Target, a CarD-like/TRCF RNAP-interacting domain-containing protein from unclassified Candidatus Dependentiae (possibly a single domain of it): MSTLDEKRRFVLDEKVVYPGHGVARICNMVDKVVGGSVTQFFELSFYHKEMTILVPVTSSSIVGLRKLSSKENIEHAFKILYEVKEVSCESSSSNWNRRNKDYQNKLRSGNLYDICKIYRDLKRISVKKELSFGEKNLLSKTESLLVEEISIVNDVGEDKIMRDIRSIFI

Starting binder, a 117-residue nanobody (VHH): QWQLVESGGGLVQAGGSLRLSCTASGFTSNIKFVGWYRQTAGNEREWVAFIFLFGTTFYADSVKGRFTISRDNAKNTVYLQMNSLKPEDTAVYYCAALFRGQPGLSWGQGTPVTVSS

A model of the two together, with the target as the first chain:
């Protein structure tokens, strides 16, 4: 009980990560009547999107809301990107469906390491063959998520981060 | 064959400074990033800082503001400027690099740093 509360406590003005959408700030706490009872929400404002999302305080763990990665976590994420791993380039529809389902599961988790694994795999495939439209979109999305979080945690411009991350795969 | 050679370690009083160097002999155009790690007896190596090919730097929170990593590509050398040293910075410091086509980090032999109180 207390361990979950400690790991899940979020406060006003704190930067957090919403899976699949990126870094947001908790800019307000609001009460709304839902189903006849008052429910408290975090109001999230995103850094790269003109959008806000309301997340129920009691279900923030269910949606996968998380704190920003530590610098040690980011160092580990870079090790994942550098990892030399043979990536299957099979184009059969059942293999693609299984791989895409795995990628969507990883993206939904919001875990930094999982996002790195998707990005790394797609980058290494792209060296061997042209990516599909869906794969290109996923590569771009995972790159944006990585670059945004790393940039914010380390207070470094996104263009510089992007250039260095891409250089891993040259 | 290429090798990583650290230098600049030694004994220093708390509050003092040291500059560590890591020089890569051999092929250097294949280095994607260089980092510094440190290890105390009985513990796993701990990340300290790294620098990317295009100069982006990252630091562990324990050294932020006190340590600066930099590189001189013409000399195939990476530096770790360590200021405001504390006794807890005492460790063997290792240079590590990722070379293109290699699985994982390649390590130097280490240079001991002792910070006396």
């Amino acid at each position: 009980m207390s361990t979950l509360d400690e790991k899940r406590r979020f406060v006003l003005d704190e930067k957090v990560v919403y899976p699949g959408h990126g870094v947001a700030r908790i800019c307000n706490m609001v009460d709304k009547v839902v189903g006849g009872s008052v429910t408290q929400f975090f109001e999230l404002s995103f850094y790269h999107k003109e959008m806000t999302i309301l997340v129920p305080v009691t279900s923030s763990s269910i949606v996968g809301l998380r704190k920003l990665s530590s610098k040690e976590n980011i160092e580990h994420a870079f090790k994942i990107l550098y990892e030399v791993k043979e990536v299957s380039c099979e184009s059969s529809s059942s293999n693609w469906n299984r791989r895409n389902k795995d990628y969507q599961n990883k993206l939904r988790s919001g875990n930094l390491y999982d996002i790195c694994k998707i990005y790394r795999d797609l980058k290494r495939i792209s060296v061997k063959k042209e990516l599909s439209f869906g794969e290109k979109n996923l590569l771009s999305k995972t790159e944006s998520l990585l670059v945004e979080e790393i940039s914010i945690v380390n207070d470094v411009g996104e263009d510089k981060i992007m250039r260095d991350i891409r250089s891993i795969f040259i | 064959q290429w090798q990583l050679v650290e230098s600049g370690g030694g004994l220093v009083q708390a509050g003092g400074s040291l500059r560590l160097s890591c020089t890569a002999s051999g092929f250097t155009s294949n280095i994607k990033f260089v980092g510094w790690y440190r290890q105390t007896a009985g513990n796993e190596r701990e990340w300290v800082a790294f620098i990317f090919l295009f100069g982006t730097t990252f630091y562990a929170d324990s050294v932020k503001g006190r340590f600066t990593i930099s590189r001189d590509n013409a000399k195939n050398t990476v530096y770790l400027q360590m200021n405001s040293l504390k006794p807890e910075d005492t460790a063997v410091y290792y240079c590590a690099a990722l070379f293109r086509g290699q699985p994982g980090l390649s390590w130097g032999q280490g240079t001991p740093v002792t910070v006396s109180s």

The site was mostly helical. It combined the target's hydrophobic Phe78, Tyr82, Ile150, Ile161 and Ile168 with polar residues such as Lys71, Glu75, Asp164 and Ser167. The nanobody met it with all three CDR loops and part of its framework. Numbering is sequential along each chain and follows no antibody scheme. All structures and outcomes here were predicted, and none was measured.

Step 1, V34G in CDR1, scored above the starting design. Neither valine nor glycine made steady contact with the target. Elsewhere, binder Tyr37 gained packing against target Glu75, and binder Leu53 against target Ser167, so the benefit was probably indirect, perhaps a change in how the loops settled. This variant became the parent sequence, the best design so far and the basis for further mutations.

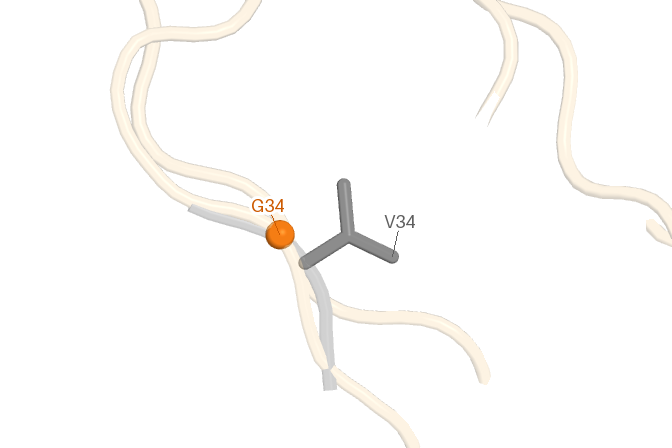
V34G has no target residue near enough to draw; close-ups show the old side chain in gray, the new one in orange and target residues in blue. These views use one predicted model apiece and draw its polar contacts as dashes; the discussion ignores those that don't recur across predictions.

In step 2, F58V in CDR2 ranked far lower than the parent sequence. The phenylalanine had rested against target Phe78, Ile150, Asn154 and Ile161, whereas valine only grazed Phe78. Binder Phe50 also lost its contact with target Phe78. Valine was hydrophobic too, but apparently too short to fill this patch, and it was not kept.

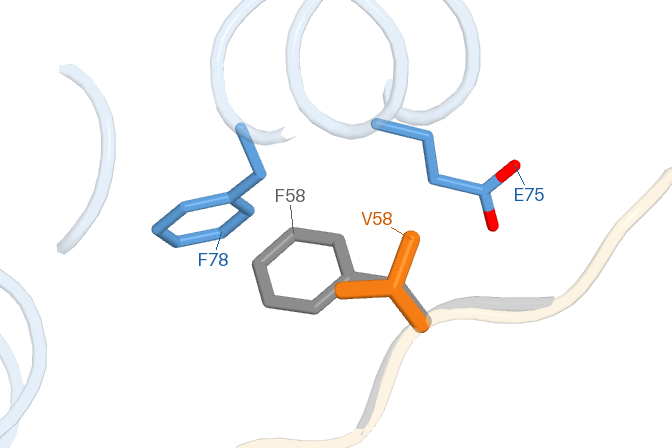
F58V is shown with target Glu75 and Phe78.

Step 3 combined L53W+R100I, and predicted binding was greatly reduced. In the parent sequence, Leu53 of CDR2 lay against target Ser167, while Arg100 of CDR3 only brushed target Ile170. The variant could not be placed reliably on the target and was dropped. Tryptophan may have been too bulky, but its effect could not be separated from the loss of the arginine.

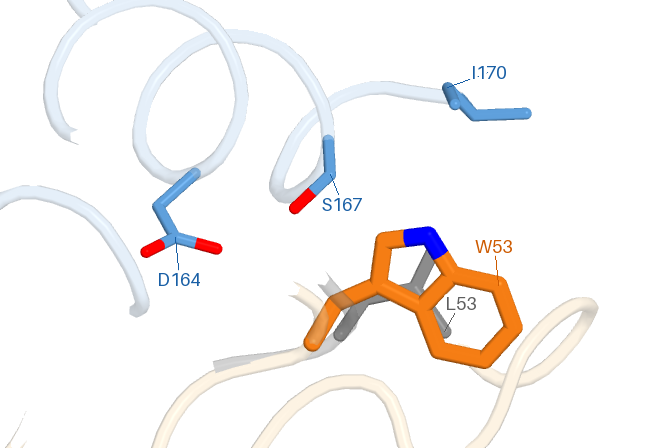
L53W is shown with target Asp164, Ser167 and Ile170.

F52N+G101S, in step 4, scored far below the parent sequence. Phe52 of CDR2 had spanned target Phe78, Asp164 and Ile168, while Gly101 of CDR3 had no steady partner at this stage. No dependable complex emerged. Replacing a ring between hydrophobic side chains with a small polar amide was a plausible cause, although neither mutation was tried alone.

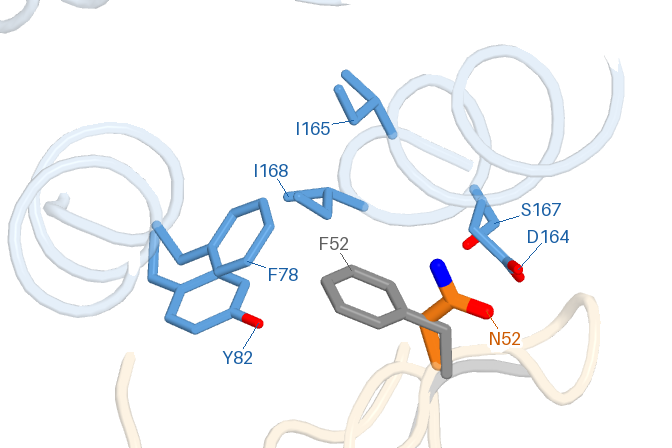
F52N appears among target residues including Phe78, Asp164 and Ile168.

At step 5, K32S+F52H was predicted to be very harmful. Lys32 of CDR1 had hydrogen-bonded to the target backbone at Ile168 and Ile170. Serine probably lacked the reach to do so, and histidine offered a smaller, more polar ring than phenylalanine beside target Phe78. Either could have mattered, but the variant's position was too uncertain for its contacts to be read.

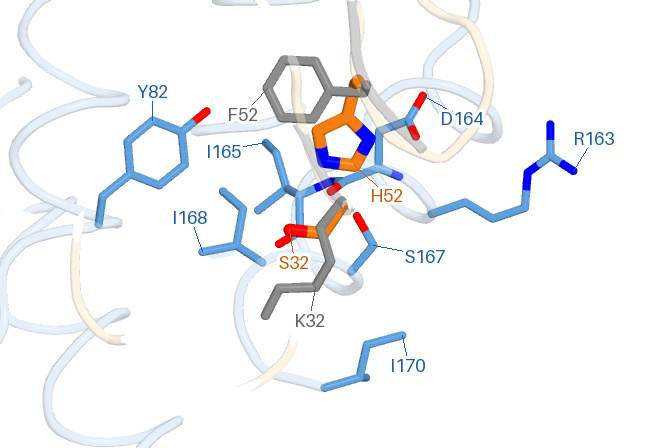
K32S+F52H is drawn near target Tyr82, Asp164, Ile168 and Ile170.

Step 6, T56Q in CDR2, ranked far below the parent sequence. Binder Thr56 had hydrogen-bonded to target Asp164 through both its backbone and its side chain, and the variant had no trustworthy binding arrangement. Glutamine can also donate hydrogen bonds, which suggested that polarity was not enough and that threonine's short reach suited this aspartate.

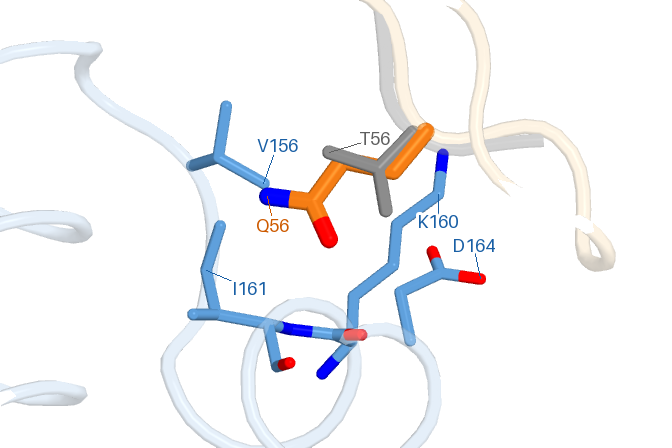
T56Q is shown with target Val156, Lys160, Ile161 and Asp164.

With F54G in step 7, predicted binding was reduced. Phe54 of CDR2 had covered target Arg163, Asp164 and Ser167 and made a backbone hydrogen bond to Asp164. Glycine kept none of these contacts. Binder Thr56 also lost its backbone bond to that aspartate, and binder Leu53 left target Ser167, so the ring probably helped seat the whole loop.

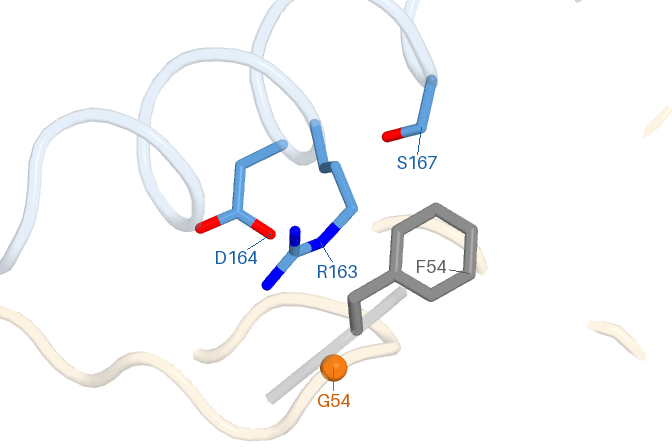
F54G appears beside target Arg163, Asp164 and Ser167.

Step 8, L98V in CDR3, left predicted binding essentially unchanged. Valine leaned on target Tyr82 as leucine had, suggesting that a smaller aliphatic side chain could serve here. With no clear gain, the parent sequence retained Leu98.

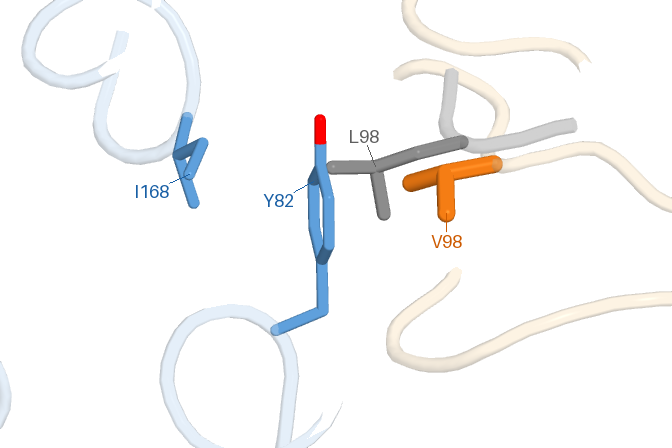
L98V is shown with target Tyr82 and Ile168.

In step 9, F58S scored far below the parent sequence. Serine removed the ring that had lain against target Phe78, Ile150 and Ile161, and the prediction no longer placed the nanobody with confidence. Together with F58V, this suggested that the patch needed a large nonpolar partner.

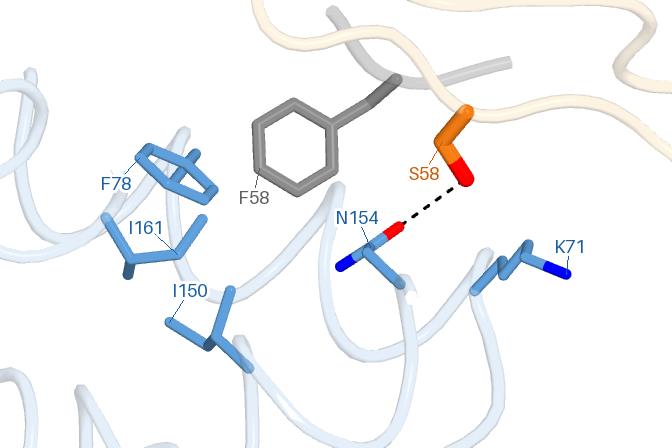
F58S is drawn with target Lys71, Phe78, Ile150, Asn154 and Ile161.

Step 10 introduced G55K+P103Y, which ranked higher than the parent sequence. Lys55 of CDR2, like the glycine before it, made only glancing contact with target Lys160 and Asp164. Tyr103 of CDR3 sat against target Val84, as proline had. The contacts changed elsewhere: the backbone of binder Thr57 gained a hydrogen bond to target Asn154, and binder Lys32 and Phe58 gained packing against target Ile170 and Ile74, respectively. Binder Tyr37 and Thr56 lost some packing. A shift in overall fit may have explained the gain, but neither mutation could be credited alone. Both were carried forward.

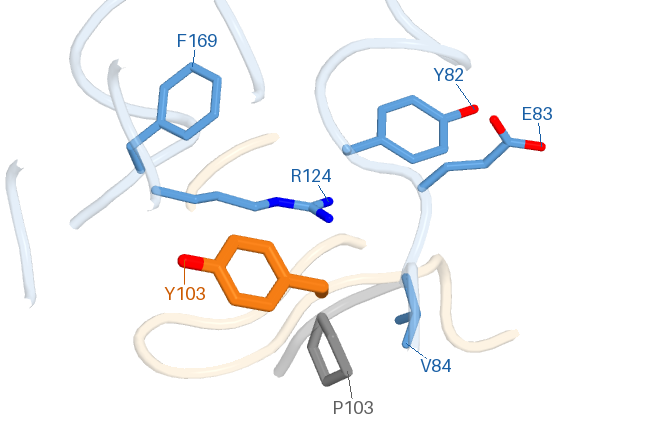
P103Y is shown with target Tyr82, Glu83, Val84, Arg124 and Phe169.

F58W, in step 11, was predicted to be harmful. Tryptophan kept the phenylalanine's contacts with target Ile74, Phe78, Ile150 and Asn154 and also reached Lys71 and Val153. The contacts therefore did not explain the decline, although the larger ring may have fitted less comfortably. Phe58 stayed in the parent sequence.

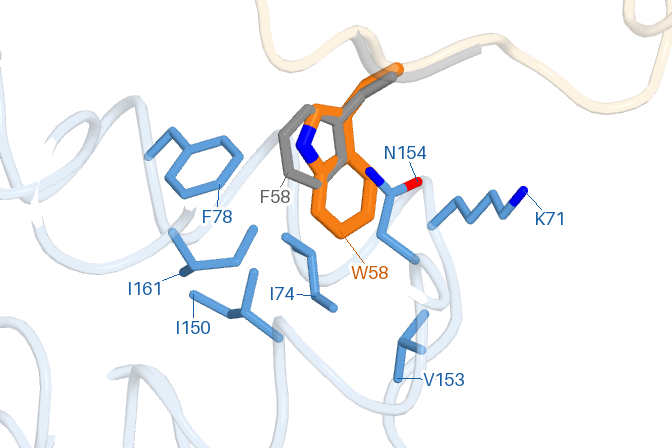
F58W appears among target residues including Lys71, Ile74, Phe78, Ile150 and Val153.

At step 12, L53N+T56F ranked far lower than the parent sequence. Asparagine replaced the leucine beside target Ser167, and phenylalanine put a bulky nonpolar ring where a hydroxyl had bonded to target Asp164. The modelled complex was unreliable. The result agreed with T56Q in pointing to a need for threonine, though L53N may have contributed.

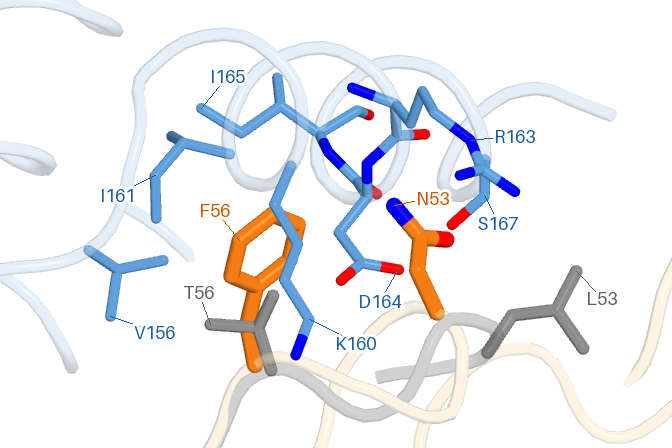
L53N+T56F is drawn near target Lys160, Ile161, Asp164 and Ser167.

Step 13, F33L in CDR1, improved predicted binding. Leucine touched target Tyr82 just as phenylalanine had, and no other contact changed, so the reason was not evident. The smaller, more flexible side chain may have fitted the tyrosine ring more easily. F33L joined V34G, G55K and P103Y in the parent sequence.

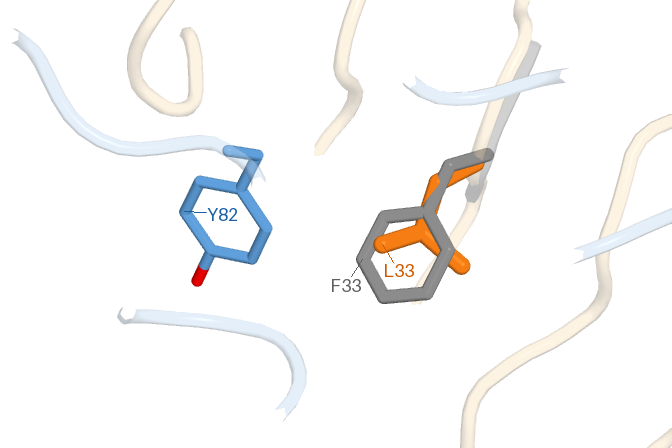
F33L is shown beside target Tyr82.

In step 14, F52K scored far below the parent sequence. Lysine might have paired with target Asp164, but it also removed the ring between target Phe78 and Ile168, and no convincing placement was found. As a lone mutation, it showed that binder position 52 mattered in its own right, probably because a charge suited these hydrophobic neighbors poorly.

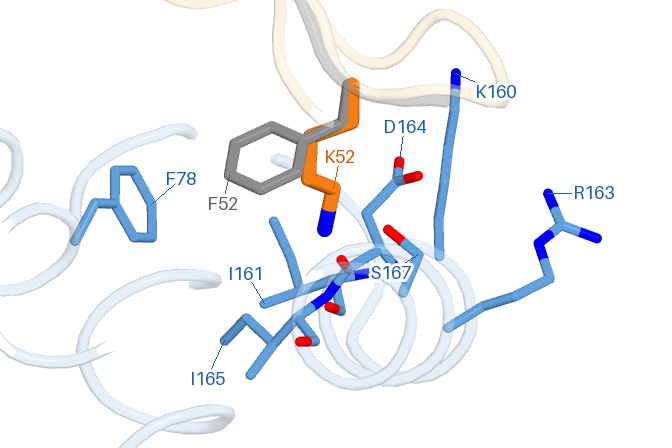
F52K appears with target residues including Phe78, Ile161 and Asp164.

Step 15 paired R100E+L105I in CDR3 and ranked lower. Binder Glu100 made closer contact with target Ile170 than arginine had, and Ile105 preserved leucine's contact with target Tyr82. Farther away, binder Thr57 lost its backbone bond to target Asn154, and binder Phe58 exchanged target Ile74 for Ile161. The charge reversal or the altered branching may have shifted the fit, and neither was kept.

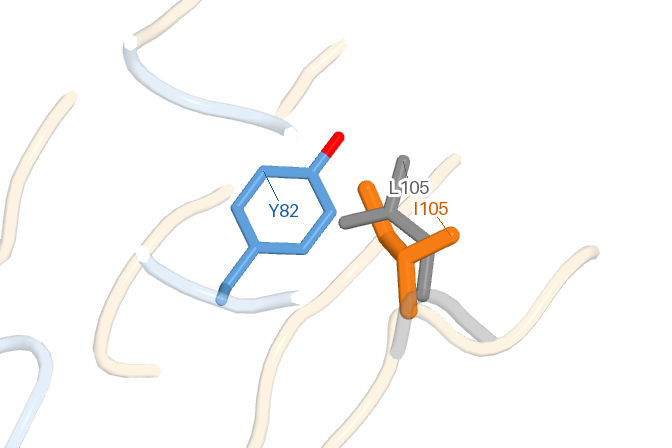
L105I is shown beside target Tyr82.

With K32F+F52I in step 16, predicted binding fell sharply. Binder Phe32 lay against target Tyr82 and Ile168 but could not make lysine's hydrogen bonds to the target backbone. Binder Ile52 still met target Phe78 and Asp164 but no longer reached Ile168. Binder Leu33 also moved from target Tyr82 to Glu75, suggesting a rearranged interface in which the new packing did not repay the losses. The share due to each mutation was unknown.

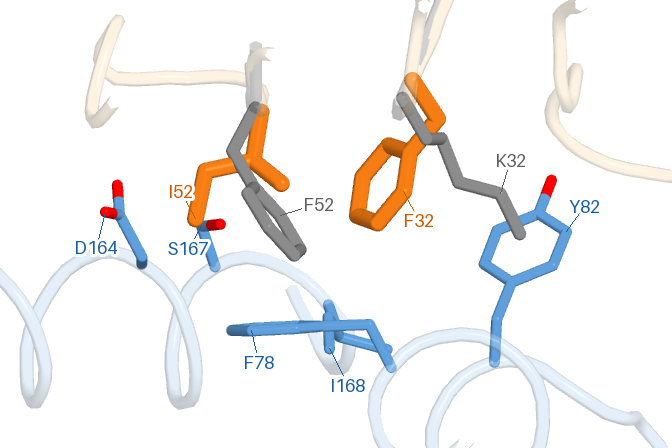
K32F+F52I is drawn with target Phe78, Tyr82, Asp164, Ser167 and Ile168.

Step 17, G101M+Y103D in CDR3, scored below the parent sequence. By then, binder Gly101 formed a backbone-to-backbone hydrogen bond with target Ile170, and binder Tyr103 rested against target Val84 and Arg124. Methionine traded that bond for contact with target Arg124 and Phe169, while aspartate only skimmed Val84 and formed no salt bridge with Arg124. Binder Lys32 also lost its bond to target Ile168. Together, the mutations appeared to loosen the hold on the end of the target chain.

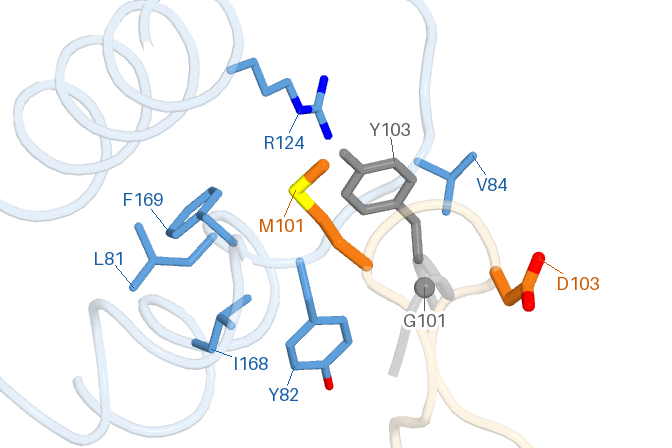
G101M+Y103D appears near target Tyr82, Val84, Arg124 and Phe169.

The best design carried F33L+V34G+G55K+P103Y, ranked far higher than the start and had a confidently predicted interface. Its sequence was: QWQLVESGGGLVQAGGSLRLSCTASGFTSNIKLGGWYRQTAGNEREWVAFIFLFKTTFYADSVKGRFTISRDNAKNTVYLQMNSLKPEDTAVYYCAALFRGQYGLSWGQGTPVTVSS

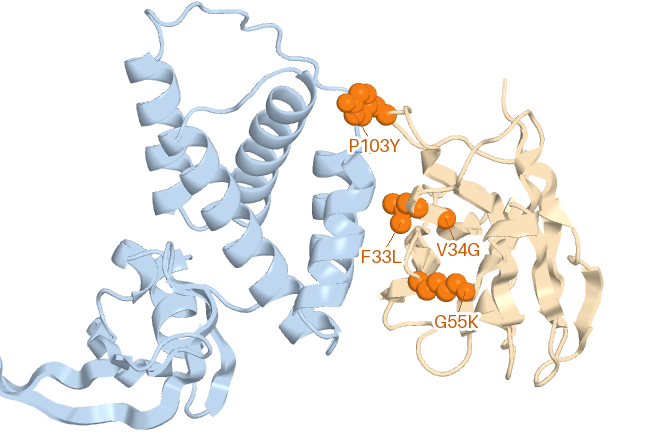
The final complex is shown with the target in pale blue, the binder in pale orange and the side chains that differ from the start as orange spheres.

Overall, the predictions favored a binder built around three CDR2 phenylalanines: Phe52 between target Phe78 and Ile168, Phe54 over target Arg163, Asp164 and Ser167, and Phe58 against target Ile74, Phe78 and Ile150. Beside them, they favored the short hydroxyl side chain of binder Thr56 for bonding to target Asp164. Binder Lys32, reaching the target backbone at Ile168 and Ile170, also looked valuable, though it was only changed alongside Phe52. Framework Tyr37 and Trp47 met target Glu75 but were never varied.

Against target Tyr82, leucine was preferred to phenylalanine at binder position 33, and leucine or valine served at 98. Glycine was favored over valine at 34, and Lys55 and Tyr103 were favored as a pair. The predictions argued against shrinking or enlarging Phe58, putting a charge at 52, removing the ring at 54 or lengthening Thr56. Less directly, paired mutations cautioned against other replacements at 52 and against disturbing binder Leu53, Arg100, Gly101, Tyr103 or Leu105.